A binder at this site had to cover greasy side chains while accommodating the charges and exposed backbone among them, on a surface built from helices, strands and a loop. The target was a DUF3718 domain-containing protein from Ferrimonas aestuarii, and the binder was a nanobody.

Target sequence: MECDVMKSIVPCLALLASAPLAQAANFFISDSTHESKICLAAASGTPIQFDRAIRHSPMNFRTVAKHLQCNQTPVADFAKQFSQYPDIVVRLEPYQTGASAAASDASEILITASLR

Starting nanobody: QVQLVESGGGLVQPGGSLRLSCAASGSSSGSSLMGWYRQAPGKQRELVAHILSAGGTNYADSVKGRFTISRDNAKNTVYLQMNSLKPEDTAVYYCNEGSPGNLDDYGRVRPNYDSWGQGTQVTVSS

Modelled complex:
Amino acid sequence: MECDVMKSIVPCLALLASAPLAQAANFFISDSTHESKICLAAASGTPIQFDRAIRHSPMNFRTVAKHLQCNQTPVADFAKQFSQYPDIVVRLEPYQTGASAAASDASEILITASLR
Amino acid sequence: QVQLVESGGGLVQPGGSLRLSCAASGSSSGSSLMGWYRQAPGKQRELVAHILSAGGTNYADSVKGRFTISRDNAKNTVYLQMNSLKPEDTAVYYCNEGSPGNLDDYGRVRPNYDSWGQGTQVTVSS
């Protein structure tokens, strides 16, 4: 069934046009640990910056993907929530649990990292 | 470059109060995280409290309900009101200011968190 040009196109177009563009939050870290830097890169870094943050650490990708938590959330779920780069999210997808970090609506986000 | 000057430390009896101040000078690029850390002899430096530009706060569990962080953005100054002080609060207290994290091409964070001021000593003893 096709949309009516007079009625349906405007609502269809309005729905597509009204999708909000995500605004990037300001992310803060409170230390210079490798864990904090990797969490920051997972949320706001490019795929290259994310990879280099891991390569500059004593950890490998598998350790990060399995054990790194950002704001008490697995890094895979943290990246899904905040990253604007599909490549990061897709690489971490097998490790997603469906969790979400608190304060997802905040414009300023303090990152706390832990290794579990 | 931002310079941080801590003040307000001293010797106080258990149950007493102190107010720490941290004045920031130099250029600031807008949003900032300011906070207090402490380090007791033989222990690692630990977070005490953070405050964001917009006023959001975070406290270590050991100080919740006793310490209050606040900031005066016009003066670029952050304060730590410490009440009901315990001997376990004895430490050198350090102020830190961070900008939003930016990564360079090598995956390193542009703000340098390796640099700390001289700190201010807080001693809680009878």

Numbering is sequential along each chain, not by an antibody scheme. Every structure and outcome was computed, and none was measured at the bench. Each design made swaps in the parent, the best nanobody so far.

The first design combined p.Ala54Pro and p.Leu103Phe. The backbone of Ala54, in CDR2, had hydrogen-bonded to target Glu108. Leu103, in CDR3, had rested against target Leu40, Ala41 and Gln49, its backbone bonding to Gln49. Predicted binding showed a loss relative to the parent. No reliable pose emerged, and either swap could have been responsible.

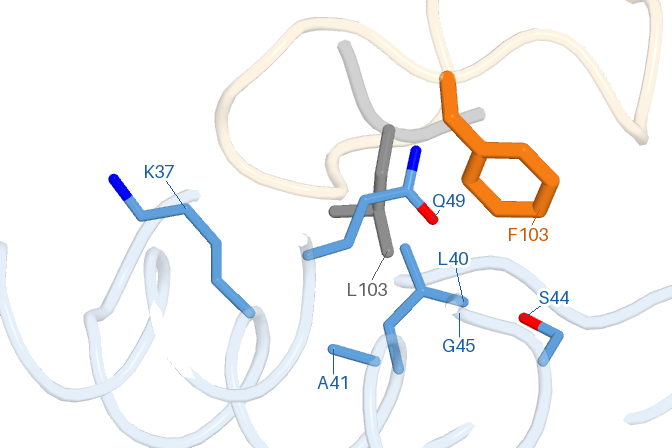
The p.Leu103Phe swap, old side chain gray and new orange, with target residues including Leu40, Ala41 and Gln49 in blue. In every panel, a dashed line is a polar contact in that particular model; some don't hold up in repeat predictions, and the text doesn't count them.

On its own, p.Leu103Ser put a small polar group in place of that leucine. Modelled recognition of the target was poorer. The nanobody's placement was uncertain, but serine plausibly offered too little nonpolar surface to target Leu40 and Ala41.

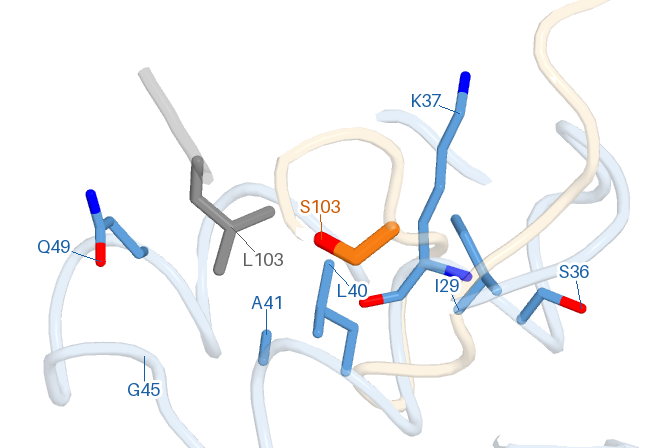
The p.Leu103Ser variant on the parent's pose, near target Leu40, Ala41 and Gln49.

In CDR1, p.Ser32Trp enlarged a residue that had only grazed target Phe28. It was likely a setback. With no dependable complex to inspect, crowding by the indole was only a guess.

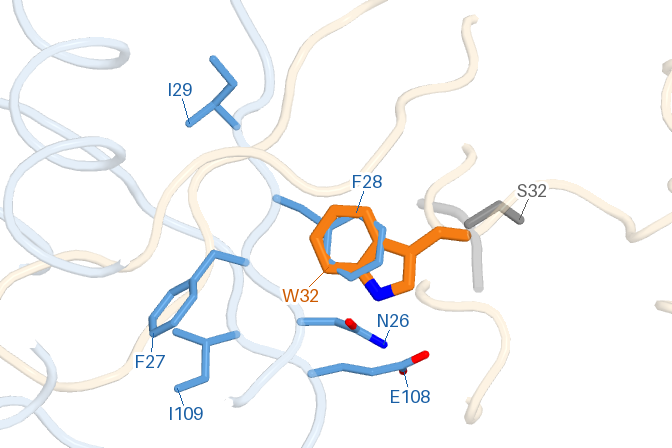
The p.Ser32Trp variant on the parent's pose, near target Asn26, Phe28 and Glu108.

Next came p.Asn58Ile with p.Gly101Ile. Asn58, in CDR2, had brushed target Leu110, while Gly101, in CDR3, had shared a backbone-to-backbone hydrogen bond with target Phe27. Computed binding fell below the parent's, and the pose was unresolved. A branched side chain may have strained that backbone pairing, though neither swap was tested alone.

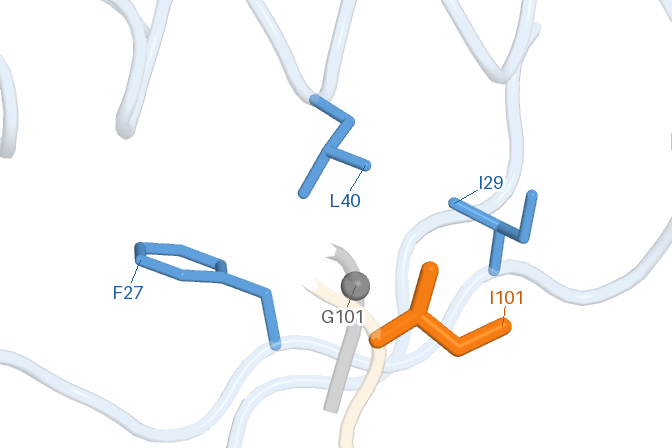
The p.Gly101Ile swap beside target Phe27, Ile29 and Leu40.

Another design paired p.Leu103Tyr, at the leucine facing target Leu40, with p.Tyr113Arg. Tyr113, in CDR3, had lain along target Ile29, Ser30 and Asp31, hydrogen-bonding to the Ile29 backbone. Predicted recognition was weaker, with no trustworthy new contacts. Two packing residues had changed together, so the cost could not be divided.

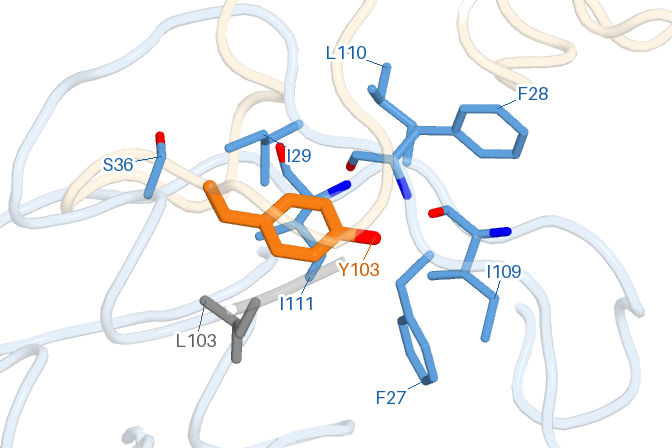
The p.Leu103Tyr swap overlaid on the parent's pose, with target Phe27, Phe28 and Leu110.

The CDR1 swap p.Leu33Phe introduced a ring where leucine had nestled against target Phe28 and Leu110. It was probably a step backward. No convincing pose formed, perhaps because the rigid ring fitted that spot less well.

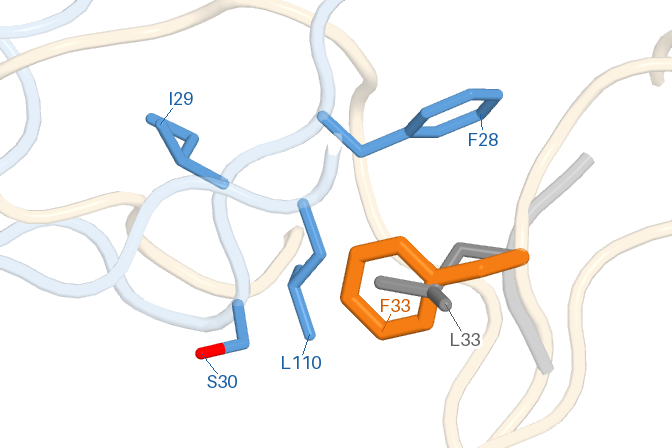
The p.Leu33Phe variant on the parent's pose, near target Phe28 and Leu110.

Then p.Leu103Tyr returned alongside p.Ser32Asp, altering the leucine on the target's helical surface and the serine at the edge of target Phe28. The result was a loss in predicted binding. The geometry was too uncertain to say whether added bulk or added charge mattered more.

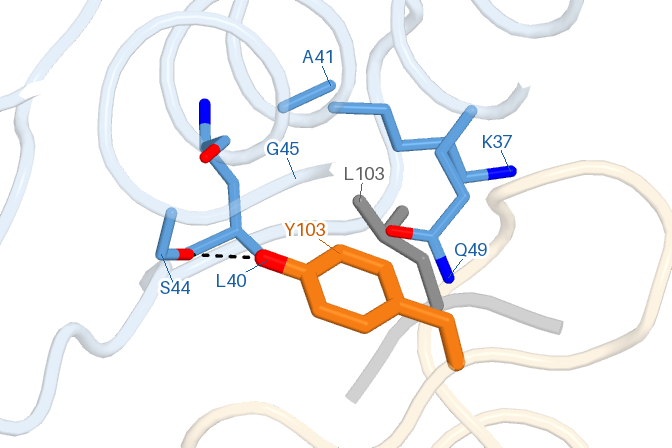
The p.Leu103Tyr swap beside target Lys37, Leu40, Ala41 and Gln49.

The pairing of p.Ser32Trp with p.His50Tyr replaced the same serine and a CDR2 histidine that had leaned on target Ser30. Recognition was expected to be poorer, and no clear pose appeared. Tryptophan had already scored poorly alone, so the tyrosine's effect remained unknown.

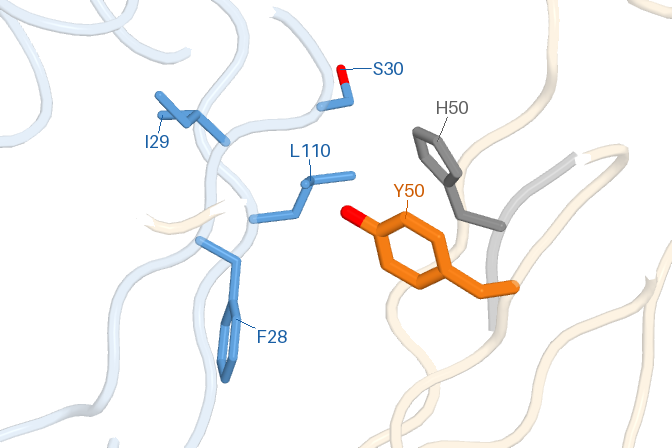
The p.His50Tyr swap beside target Phe28, Ser30 and Leu110.

With p.Leu103Asp, a carboxylate replaced the hydrocarbon that had covered target Leu40 and Ala41. This was likely a setback. The new contacts could not be trusted, but burying a charge on a greasy patch would presumably be costly.

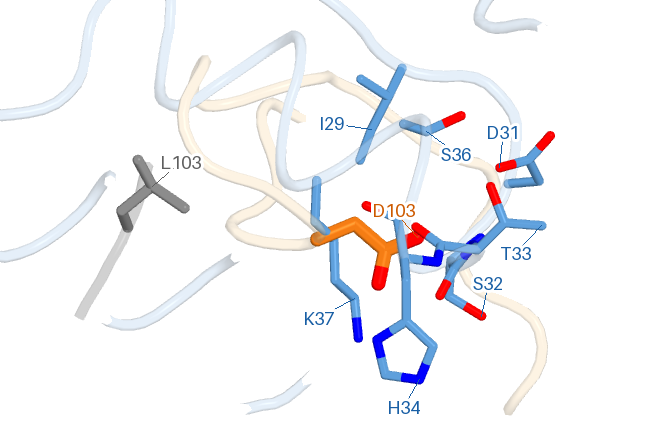
The p.Leu103Asp variant on the parent's pose, with target Ile29, Asp31 and Lys37.

In CDR1, p.Ser31Thr added a methyl to a serine that had hydrogen-bonded to target Asn26 and Glu108 and touched Phe28. Modelled binding dropped relative to the parent, without a settled pose. Threonine kept the hydroxyl, so its branching may have been the difficulty.

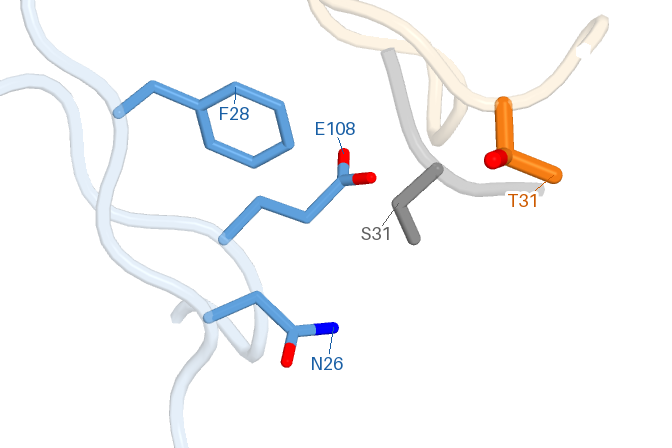
The p.Ser31Thr swap beside target Asn26, Phe28 and Glu108.

Two CDR3 swaps, p.Asp104Glu and p.Arg108Leu, came together. The Asp104 backbone had bonded to target Gln49, and Arg108 had skimmed target His56. Computed recognition was poorer. The complex was poorly defined, and the contacts offered no explanation.

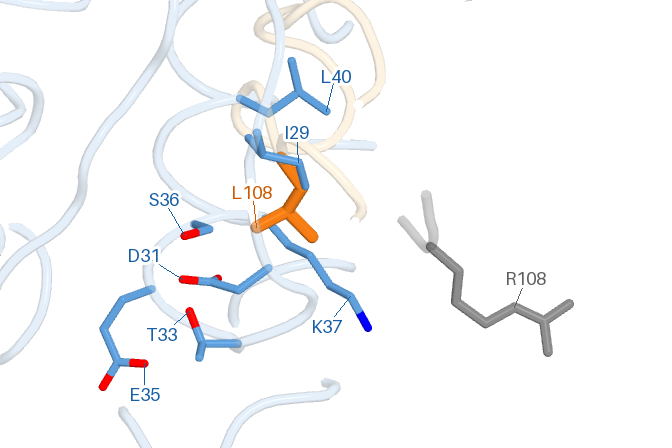
The p.Arg108Leu swap overlaid on the parent's pose, with target Ile29, Lys37 and Leu40.

Also in CDR3, p.Gly98Tyr put a large ring on a residue that had scarcely reached target Phe28. It was likely an improvement, and this design became the parent. Tyr98 still made only glancing contact with Phe28, and nanobody Ser31 lost its hydrogen bond to target Asn26. The contacts did not explain the gain, although tyrosine might have steadied the loop.

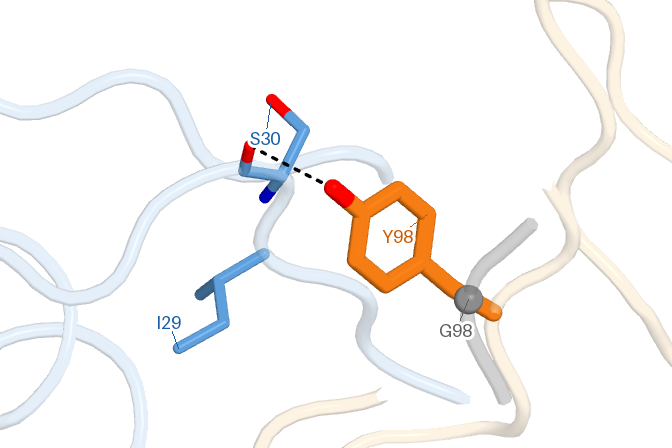
The p.Gly98Tyr swap with target Ile29 and Ser30.

With Tyr98 retained, the next design added p.Ser31Ala and p.Gly101Ala. Ser31 had sat against target Asn26 and Glu108, bonding to the latter, and Gly101 had paired with the backbone of target Phe27. Predicted binding showed a large gain, and both swaps were carried forward. Ala31 kept the packing without the hydrogen bond. Ala101 preserved the backbone pairing and now also touched target Ile29 and Leu40. Its methyl may have filled a nonpolar gap too small for isoleucine, but neither alanine could be credited separately.

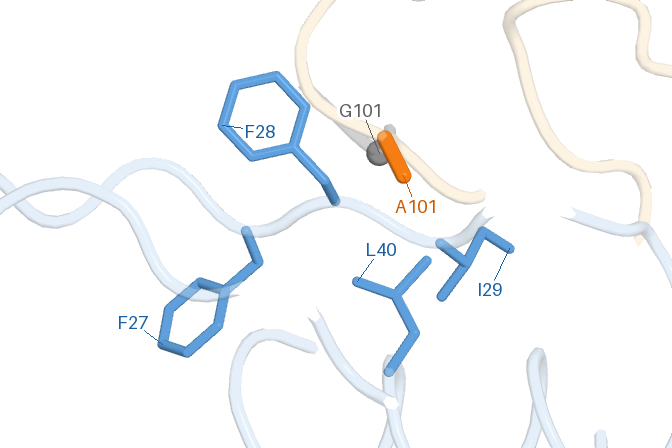
The p.Gly101Ala swap beside target Phe27, Ile29 and Leu40.

On this new parent, p.Tyr113Val shortened the side chain lying across target Ile29, Ser30 and Asp31. Modelled recognition was far poorer, and the nanobody could no longer be placed reliably. Valine probably lacked the reach and flat face to cover that loop.

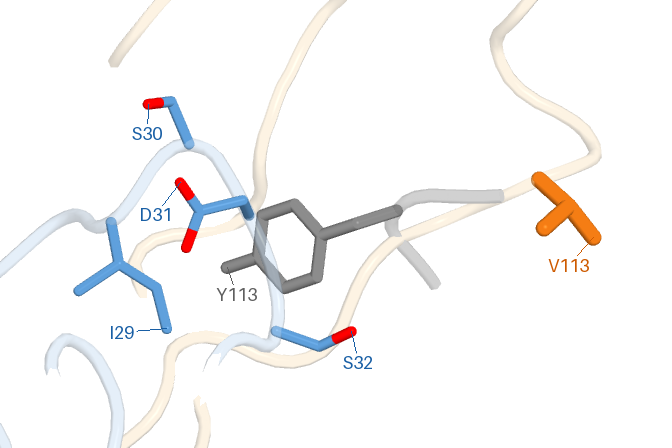
The p.Tyr113Val variant on the parent's pose, near target Ile29, Ser30 and Asp31.

The swap p.Asp105Asn neutralized a CDR3 residue whose backbone had hydrogen-bonded to target Arg52. It was likely a wash, and the parent stayed. Asn105 kept the bond, and nanobody Tyr113 gained contact with target Ser32. A link made through the backbone apparently had little need of the charge.

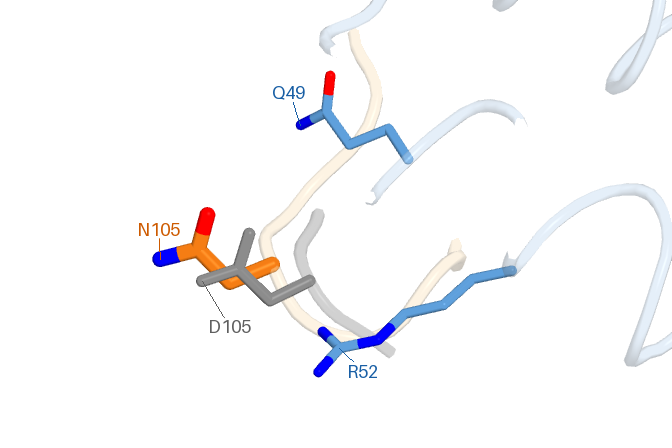
The p.Asp105Asn swap beside target Gln49 and Arg52.

Another CDR3 design joined p.Tyr113Trp to p.Asp114Gln. Tyr113 had covered target Ile29 through Asp31, while Asp114 had just grazed target Ser32. The result was a large loss in predicted binding. Neither new residue held a consistent target contact. Nanobody Leu103 lost its backbone bond to target Gln49, nanobody Val109 traded target Ser32 for Leu40, and nanobody Tyr98 met target Ser30. The larger ring may have displaced CDR3, though the glutamine could have contributed.

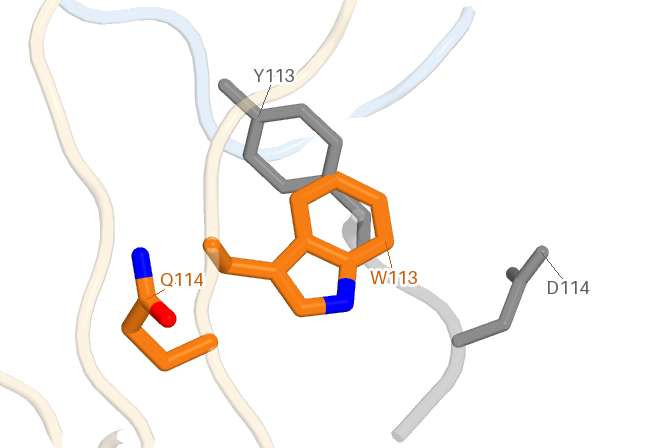
The p.Tyr113Trp and p.Asp114Gln swaps, with the parent laid onto the new pose and no target residue near enough to draw.

The best design overall carried p.Ser31Ala, p.Gly98Tyr and p.Gly101Ala. Its interface was modelled with confidence, and its predicted binding was far better than the starting nanobody's.

Final nanobody: QVQLVESGGGLVQPGGSLRLSCAASGSSSGASLMGWYRQAPGKQRELVAHILSAGGTNYADSVKGRFTISRDNAKNTVYLQMNSLKPEDTAVYYCNEYSPANLDDYGRVRPNYDSWGQGTQVTVSS

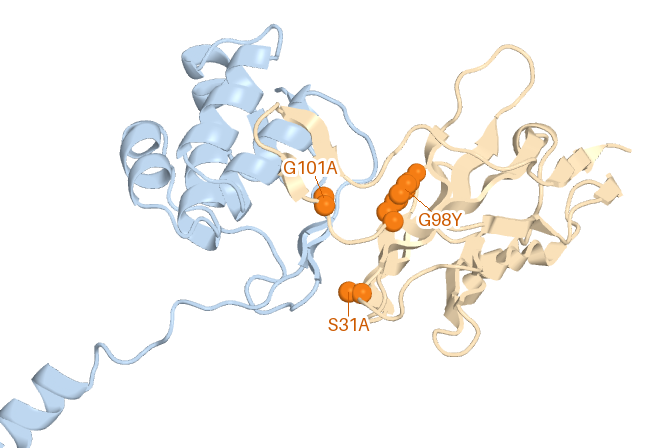
The final complex, target pale blue and nanobody pale orange, with side chains changed from the start as orange spheres.

The predictions favored a binder that held the target's strands, loop and helices together. On the strands, nanobody Leu33, Leu52 and Pro100 surrounded target Phe28, His50 met target Leu110, and Ser53 and Ala54 hydrogen-bonded to target Glu108. On the helices, an aliphatic Leu103 covered target Leu40 and Ala41, Val109 met target Lys37, and either aspartate or asparagine at 105 offered its backbone to target Arg52. Tyrosine at 113 suited the target's loop. Small alanines at 31 and 101 were favored as a pair, with the backbone bond to target Phe27 intact, and tyrosine at 98 helped for reasons unseen.

The predictions argued against serine or aspartate at nanobody position 103, valine at 113, threonine at 31, and large rings at 32 or 33. Aromatics at 103, isoleucine at 101, and arginine or tryptophan at 113 also looked worth avoiding, though each appeared only alongside another swap.